# Fitting a minibinder to a Bacillus primase-associated domain

The surface covered by this binder ran along a target helix, into the loop that follows it, and across to the target's N-terminal stretch. It offered a mix of exposed hydrocarbon, polar groups and basic side chains. The target was a DNA primase/nucleoside triphosphatase C-terminal domain-containing protein from an unclassified Bacillus, possibly just one domain of it.

Target sequence: MQTYAEPYISHEIEDFVKRRIGRSSSNKCTGLKLYRTYKSWCSEYNTLPKSRNKFYDSLEKDFKKIRDKKYGIIFLGVRLR

Starting binder, with 86 residues and three helices: LMTRKHQLKIFEELAKRLPKTSDERKTAERLISAYKDANKELKKLLKKDDDDDDKIIKKAAKTFKKVKKLFKELNEIFDKFEKRNQ

Predicted complex (target, then binder):
């Protein structure tokens, strides 16, 4: 079998975080931009994304979430890499 | 970790190793075309931004199931060929 293991189609949110998110005290990112990037990453790796709310819940384990009246949900200390 | 593009390239290269006139090669080429099309459909679905997440994810799950089936069928063809060539 050339490709191994489990069909490489299912990845956890934590895998996305490890690969695409870095800690940066001077940065912040909207939840919407983070979720869009997560969906794009899932498409690239043939992974079915979780819902937006489940994605936010997972990110809250590592990054502070605030609600902004103008921009909606924002995660602090996050940069996309 | 392997992207869908890299997996597609591997399948295309493996199909070239099958004998040109074989039924296996013809079948593999058909399945590779279907795999490519299903992956494009999945990409389109996941780019949508304006819908209920649950609806998009349900539609994508159908396409994802098709992708998994095609992936399995391709691996079966190439596993058989590898065993014969040992």
């Amino acid at each position: 079998m050339q490709t191994y293991a489990e069909p490489y189609i299912s990845h956890e949110i934590e895998d996305f975080v490890k690969r695409r998110i870095g800690r940066s005290s001077s940065n912040k990112c909207t939840g919407l931009k983070l979720y869009r990037t997560y969906k794009s990453w899932c498409s690239e790796y043939n992974t079915l994304p979780k819902s937006r709310n489940k994605f936010y819940d997972s990110l809250e384990k590592d990054f502070k979430k605030i609600r902004d009246k103008k921009y909606g949900i924002i995660f602090l200390g996050v940069r996309l890499r | 970790l392997m992207t869908r593009k890299h997996q597609l390239k591997i399948f295309e290269e493996l199909a070239k190793r099958l004998p040109k006139t074989s039924d296996e090669r013809k079948t593999a080429e058909r399945l590779i075309s279907a795999y490519k099309d299903a992956n494009k459909e999945l990409k389109k679905l996941l780019k949508k931004d304006d819908d209920d997440d649950d609806k998009i994810i349900k539609k994508a799950a159908k396409t994802f199931k098709k992708v998994k089936k095609l992936f399995k069928e391709l691996n079966e063809i190439f596993d058989k060929f590898e065993k014969r060539n040992q």

Nothing here was measured in an experiment: structures and binding effects alike were computed predictions. A script chose the replacements, and each design was compared with its parent, the best design up to that point.

## Around the target's Asn46–Pro49 loop

The first design carried L1F/L46Q/V67L/K68N. The binder's Leu1 had rested against target His11, Arg19 and Tyr45, and its Leu46 against target Ser43 and Pro49. Binder Val67 had grazed target Asn46, while binder Lys68 had no regular partner. The combination was predicted to be severely deleterious and was dropped. The binder could no longer be placed reliably on the target. Making position 46 polar may have spoiled a hydrophobic contact, but any of the four replacements could have contributed.

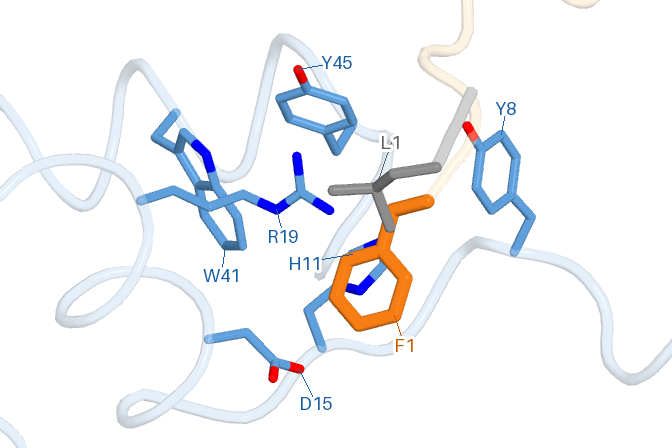
L1F laid onto the parent's pose, with the old side chain gray, the new one orange, and target residues including His11, Arg19 and Tyr45 blue. Here and below, any dashes link polar atoms that lie close in one sampled model; only those that persist from model to model count as bonds in the text.

L42F changed a leucine in binder helix 2 that had only brushed target Asn46. The modelled interaction got stronger, and this design became the parent. The phenylalanine lay against target Ser43, Thr47 and Leu48, suggesting that its broad ring covered surface the leucine could not reach.

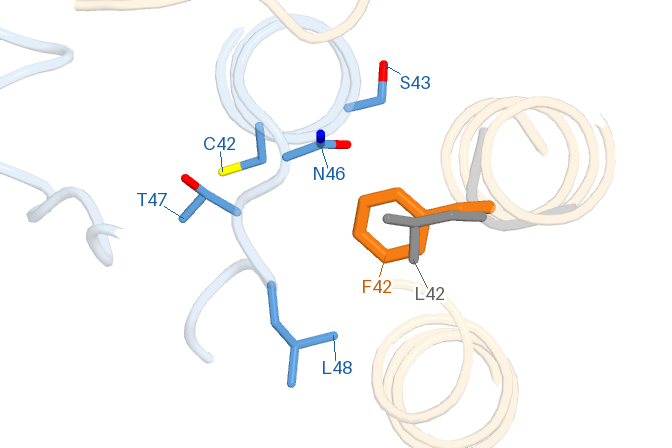
L42F beside target Ser43, Asn46, Thr47 and Leu48.

Next came L46A/D54T/I57F/K83Q. Binder Leu46 had covered target Cys42, Ser43 and Pro49. In helix 3, Ile57 had touched target Ser51, Asp54 had skimmed it, and Lys83 had no lasting contact. This set was expected to reduce affinity sharply and was discarded. No dependable binding arrangement emerged. Alanine removes most of leucine's contact surface and phenylalanine might crowd position 57, but neither explanation was tested alone.

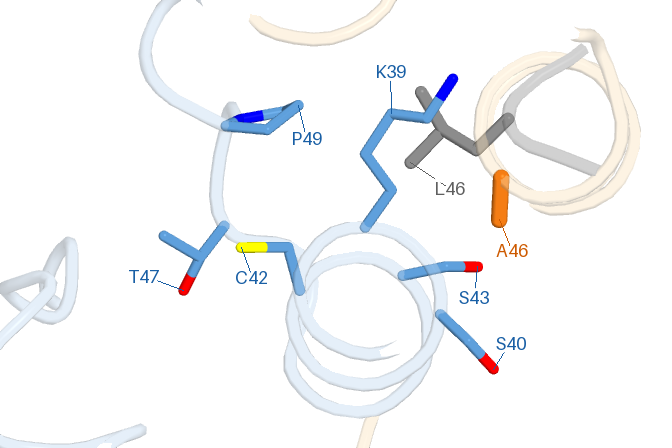
L46A near target Cys42, Ser43 and Pro49.

## The target's N-terminal stretch and its neighbours

F71H replaced a ring on binder helix 3 that had leaned on target Glu6, Pro7 and Tyr8. It was predicted to be neutral, so the parent stayed. The histidine formed a hydrogen bond to the backbone of target Glu6, perhaps making up for the hydrophobic contact it gave away.

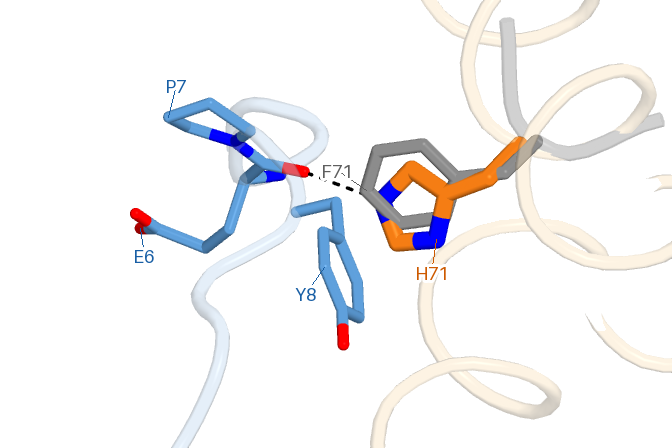
F71H alongside target Glu6, Pro7 and Tyr8.

V67I added a carbon to a helix 3 valine at the fringe of target Asn46. The modelled interaction was essentially unchanged, and the replacement was not kept. Isoleucine found no consistent partner, so the extra bulk apparently had little to act on.

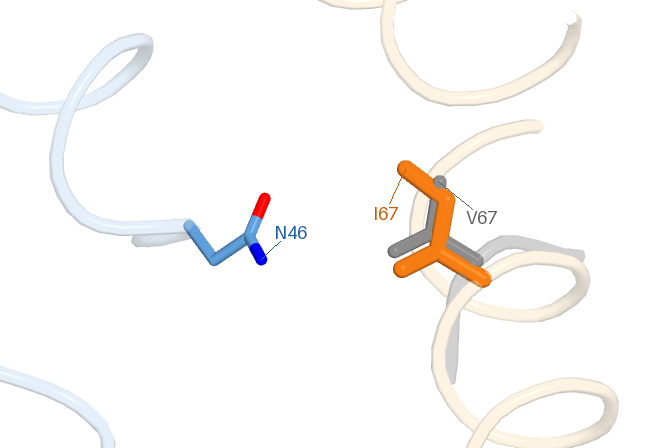
V67I near target Asn46.

In binder helix 1, L14N replaced a leucine in faint contact with target Gln2 through Ala5. The change was predicted to be harmless but was not adopted. Asparagine touched target Met1 and hydrogen-bonded to the backbone of target Gln2, while binder Arg17, Phe78 and Phe81 also gathered around that methionine. Chain ends are often mobile, which may be why these added contacts counted for little.

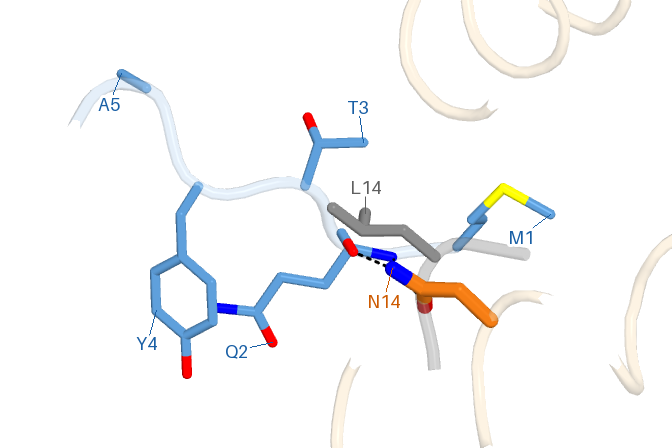
L14N beside target residues Met1 through Ala5.

## Binder helices 2 and 3 along the target loop

L1S/F64L/F71H/K80S altered the binder's first residue and three in helix 3. Leu1 had contacted target His11, Arg19, Trp41 and Tyr45. Binder Phe64 had spanned target Tyr8, Asn46, Thr47 and Leu48, binder Phe71 had covered target Glu6 through Tyr8, and binder Lys80 had no stable partner. Together the replacements were predicted to be beneficial, and all four passed into the new parent.

Binder Ser1 now hydrogen-bonded to target His11, and Leu64 kept the old ring's partners except Thr47. Binder His71 touched target Tyr8, and both it and binder Asn75 bonded to the backbone of target Glu6. The binder's Arg4 and Phe42 also gained contact with target Glu44 and Asn46, respectively. Helix 3 may have settled more comfortably, but no single replacement can take the credit, and F71H alone had made no predicted difference.

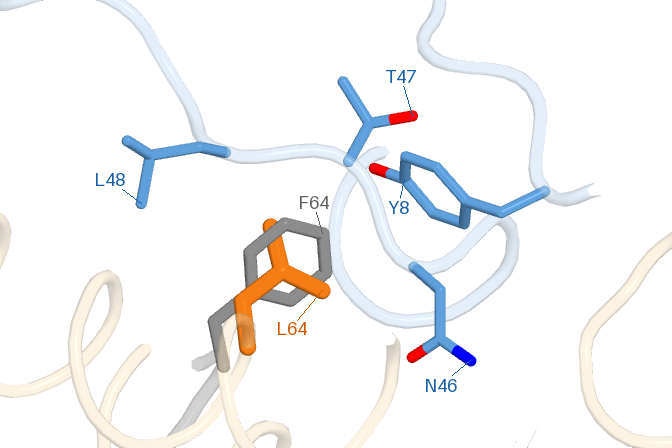
F64L among target Tyr8, Asn46, Thr47 and Leu48.

N39S shortened a helix 2 side chain that had hydrogen-bonded to target Asn46. It was expected to enhance affinity and was carried forward. Serine preserved the bond, and binder Tyr35 gained its own to the same asparagine, although binder Thr3 lost touch with target Glu44. The smaller residue plausibly let both hydroxyl groups approach the target's amide.

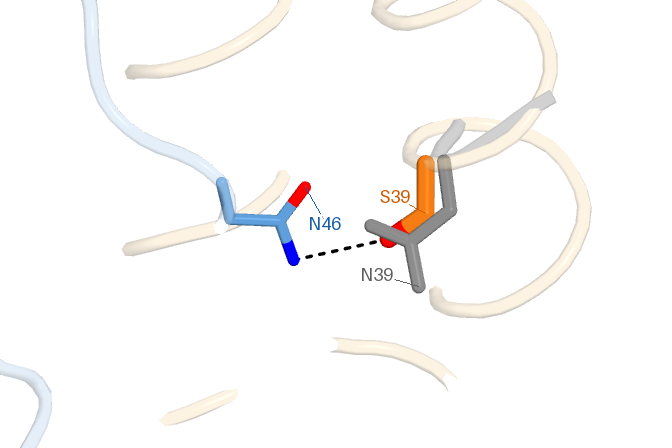
N39S next to target Asn46.

F42L put leucine back where the binder's ring had been touching target Ser43, Asn46, Thr47 and Leu48. The modelled interaction got weaker, so phenylalanine stayed. Leucine reached only Asn46, and a new contact between binder Leu64 and target Tyr8 evidently did not compensate. Exchanges in both directions thus pointed to the value of the ring's wider coverage.

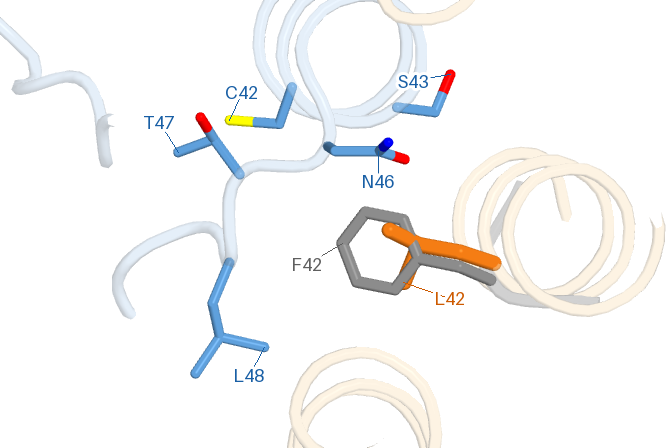
F42L facing target Ser43, Asn46, Thr47 and Leu48.

## From the binder's tip to target Leu48 and the basic patch

M2L changed a methionine near the binder's N-terminus that had lightly touched target Glu6 and Tyr45. The prediction was neutral, and the parent was retained. Leucine made the same glancing contacts, as might be expected of a position with little part in the interface.

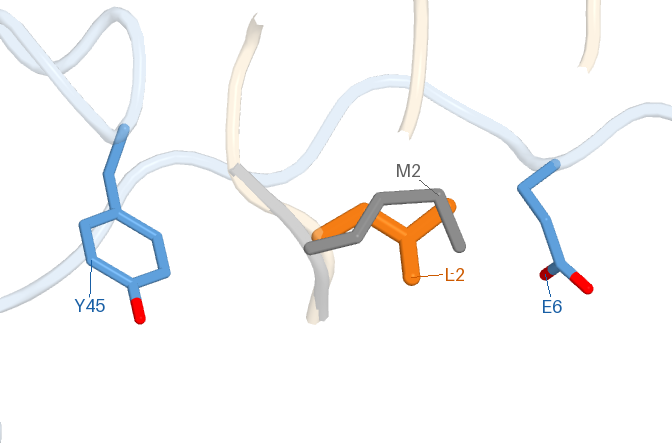
M2L near target Glu6 and Tyr45.

R17E/D49E/D53H/L64Q reached across the site. Binder Arg17 had lain against target Thr3 and bonded to its backbone. The binder's Asp49 and Asp53 had formed salt bridges with target Arg36 and Arg52, respectively, and its Leu64 had touched target Asn46 and Leu48. The design was predicted to be very harmful and was set aside.

Of the new residues, Glu49 kept its salt bridge, but Glu17 disengaged, His53 merely grazed target Tyr35, and Gln64 traded its loop contacts for a hydrogen bond to target Tyr8. Binder Ile57 also left target Leu48. Uncovering that leucine and losing the Arg52 charge pair were both plausible causes, which this design could not separate.

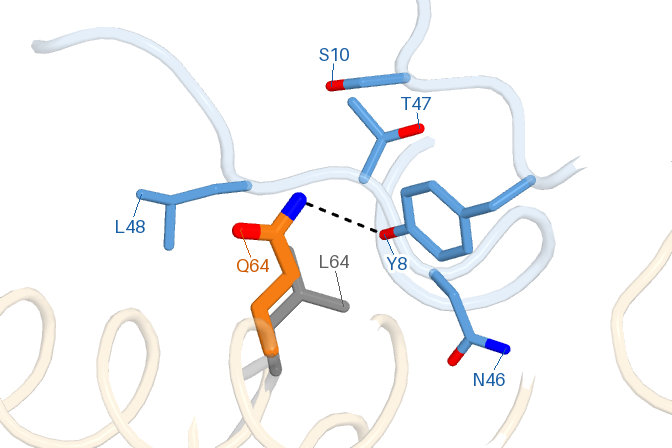
L64Q with target Tyr8, Asn46 and Leu48 nearby.

L64D changed only the binder leucine that sat against target Asn46 and Leu48. It was expected to reduce affinity greatly, and leucine was retained. Aspartate hydrogen-bonded to target Tyr8 and still touched Leu48, but no longer Asn46. Holding a charged group against hydrocarbon strips it of favourable contact with water, a cost that one hydrogen bond probably could not repay.

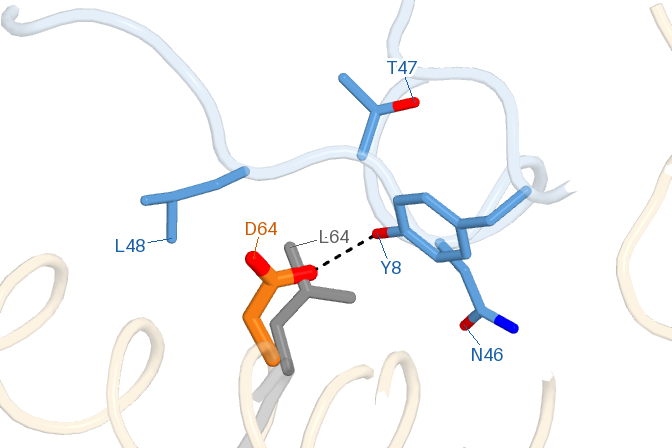
L64D beside target Tyr8, Asn46, Thr47 and Leu48.

Y35E/K48E/D49P/I57V followed. Binder Tyr35 had hydrogen-bonded to target Asn46, and the backbone of binder Lys48 to target Lys39. The binder's Asp49 had paired with target Arg36, and its Ile57 had rested on target Leu48. The modelled interaction got much weaker, and none of these replacements was kept. Val57 still reached its partner, but Glu35 and Glu48 lost the hydrogen bonds and Pro49 made no sustained contact. Losing several polar links together may explain the result, and proline might also have reshaped the binder's loop.

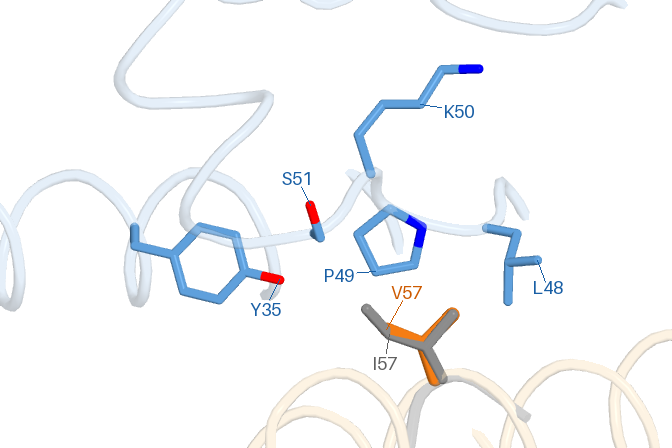
I57V near target Leu48, Pro49 and Ser51.

Another design combined R4Q/E13K/L64F/E82A. Binder Arg4 had met target Glu44 through side-chain contact, a salt bridge and a hydrogen bond between backbones. The binder's Glu13 had skimmed target Thr3, its Leu64 had touched target Asn46 and Leu48, and its Glu82 had lain against target Tyr4. The set was predicted to be deleterious, leaving the parent in place.

Gln4 kept the backbone bond without the salt bridge, Lys13 and Ala82 made little or no contact, and binder Ile10 and Arg17 each lost an interaction with target Thr3. Phe64 added target Tyr8 and Thr47 to its partners. The result was compatible with leucine fitting position 64 better, but the accompanying replacements left that unproven.

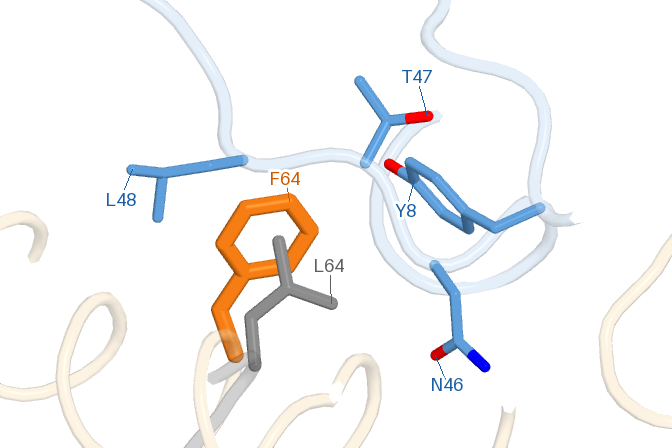
L64F facing target Tyr8, Asn46, Thr47 and Leu48.

## Along binder helices 1 and 3

V67I was tried again in the updated parent, where the valine still only just reached target Asn46. It was predicted to be harmless, with no gain to carry forward. This time isoleucine made firmer contact with the asparagine, while binder Ser1 lost its bond to target His11. These shifts may have been minor or may have offset one another.

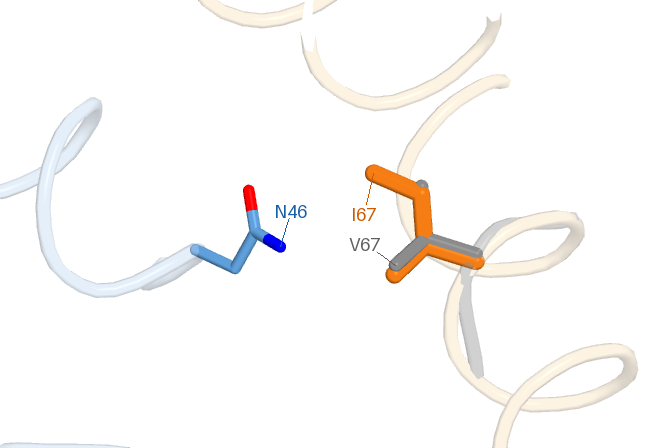
V67I alongside target Asn46.

N75L replaced a helix 3 asparagine that had touched target Ala5 and hydrogen-bonded to the backbone of target Glu6. Expected affinity stayed about level, and asparagine remained. Leucine lost the bond but lay against both target residues, apparently an even trade of polar for nonpolar contact.

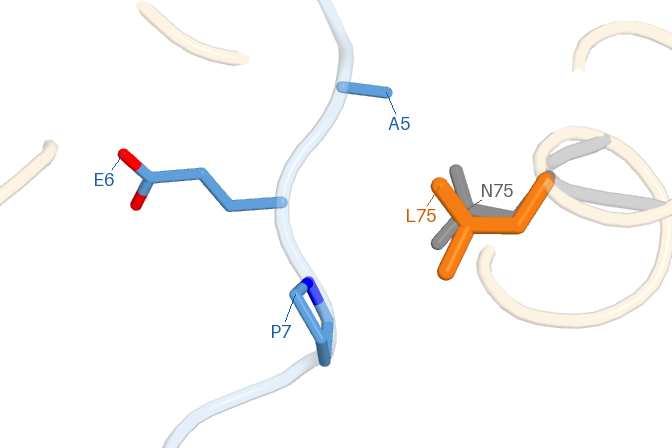
N75L beside target Ala5, Glu6 and Pro7.

R4A trimmed the binder arginine that had engaged target Glu44 through both side chain and backbone. The replacement was predicted to be neutral and was not taken up. Alanine kept the backbone hydrogen bond, while the salt bridge disappeared, as did the binder's hydrogen bonds to target His11 and Lys39. Water competes well for exposed charges, which could explain why this bridge seemed dispensable.

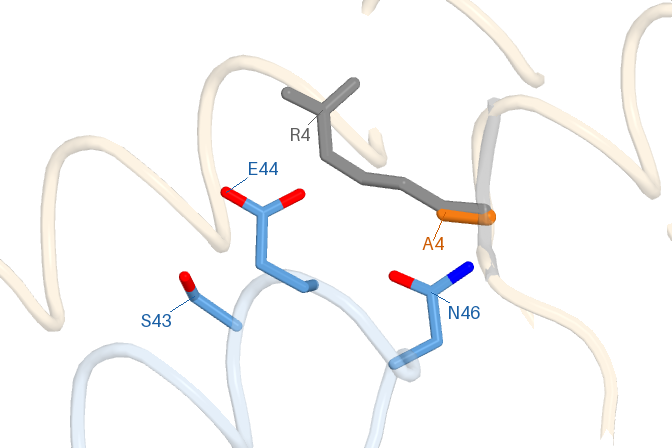
R4A near target Ser43, Glu44 and Asn46.

D54Y put an aromatic ring in place of a helix 3 aspartate that had scarcely reached target Ser51. The modelled interaction held steady, and the parent stood. Tyrosine made the same marginal contact, suggesting that there was no useful surface within its reach.

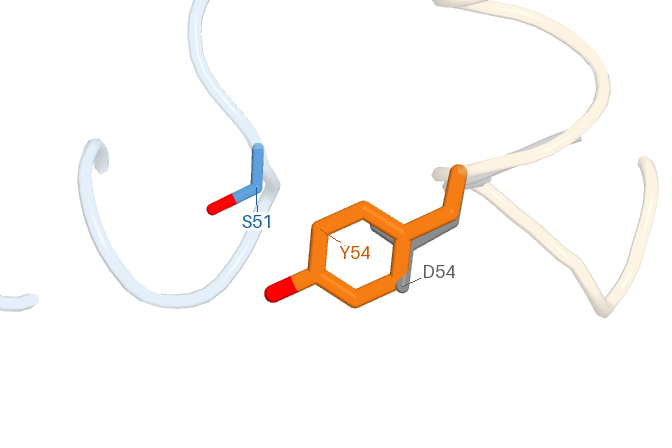
D54Y next to target Ser51.

E82Q removed the charge from a helix 3 glutamate lying against target Tyr4. It was predicted to be neither helpful nor harmful, so glutamate stayed. Glutamine preserved the contact, which probably depended little on charge.

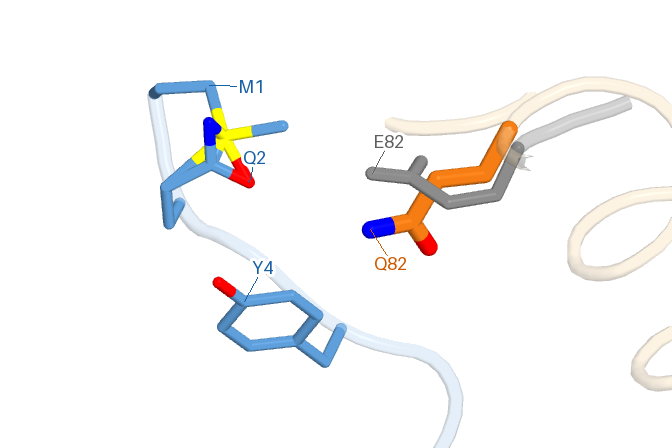
E82Q near target Met1, Gln2 and Tyr4.

## The interface as a whole

The best design carried L1S/N39S/L42F/F64L/F71H/K80S. Its modelled interaction was much stronger than that of the starting binder, and its interface was predicted with confidence.

Final sequence: SMTRKHQLKIFEELAKRLPKTSDERKTAERLISAYKDASKEFKKLLKKDDDDDDKIIKKAAKTLKKVKKLHKELNEIFDSFEKRNQ

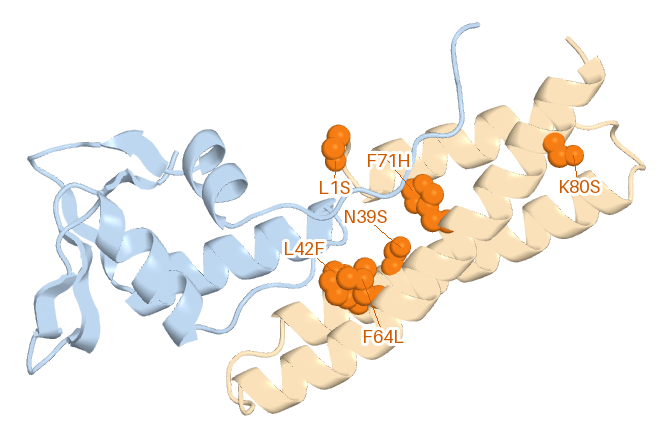
The final complex, with the target pale blue, the binder pale orange, and side chains that differ from the start shown as orange spheres.

The predictions favoured hydrophobic coverage of the target from Ser43 through Pro49. The clearest evidence was for phenylalanine over leucine at binder position 42, and leucine over aspartate at position 64. Binder Leu46, Ile57 and Ala61 completed that patch, though none was tested alone. Beside it, target Asn46 was better served by a small serine at binder position 39, with binder Tyr35 as another hydrogen-bond partner.

Acidic residues at binder positions 49 and 53 matched target Arg36 and Arg52 and looked worth keeping, although their salt bridges were only removed alongside other replacements. Along the target's N-terminal stretch, binder positions 14, 71 and 75 accepted both the polar and the nonpolar residues tried. Binder positions 2, 4, 54, 67 and 82 also tolerated their single replacements without predicted gain.

The predictions argued against shrinking binder Phe42 or putting a negative charge at position 64. More tentatively, they disfavoured a neutral polar residue at 64, a small or polar one at 46, and removing several polar links at once. What they favoured was a close, mostly hydrophobic fit around target Leu48, with hydrogen-bond partners placed beside target Asn46.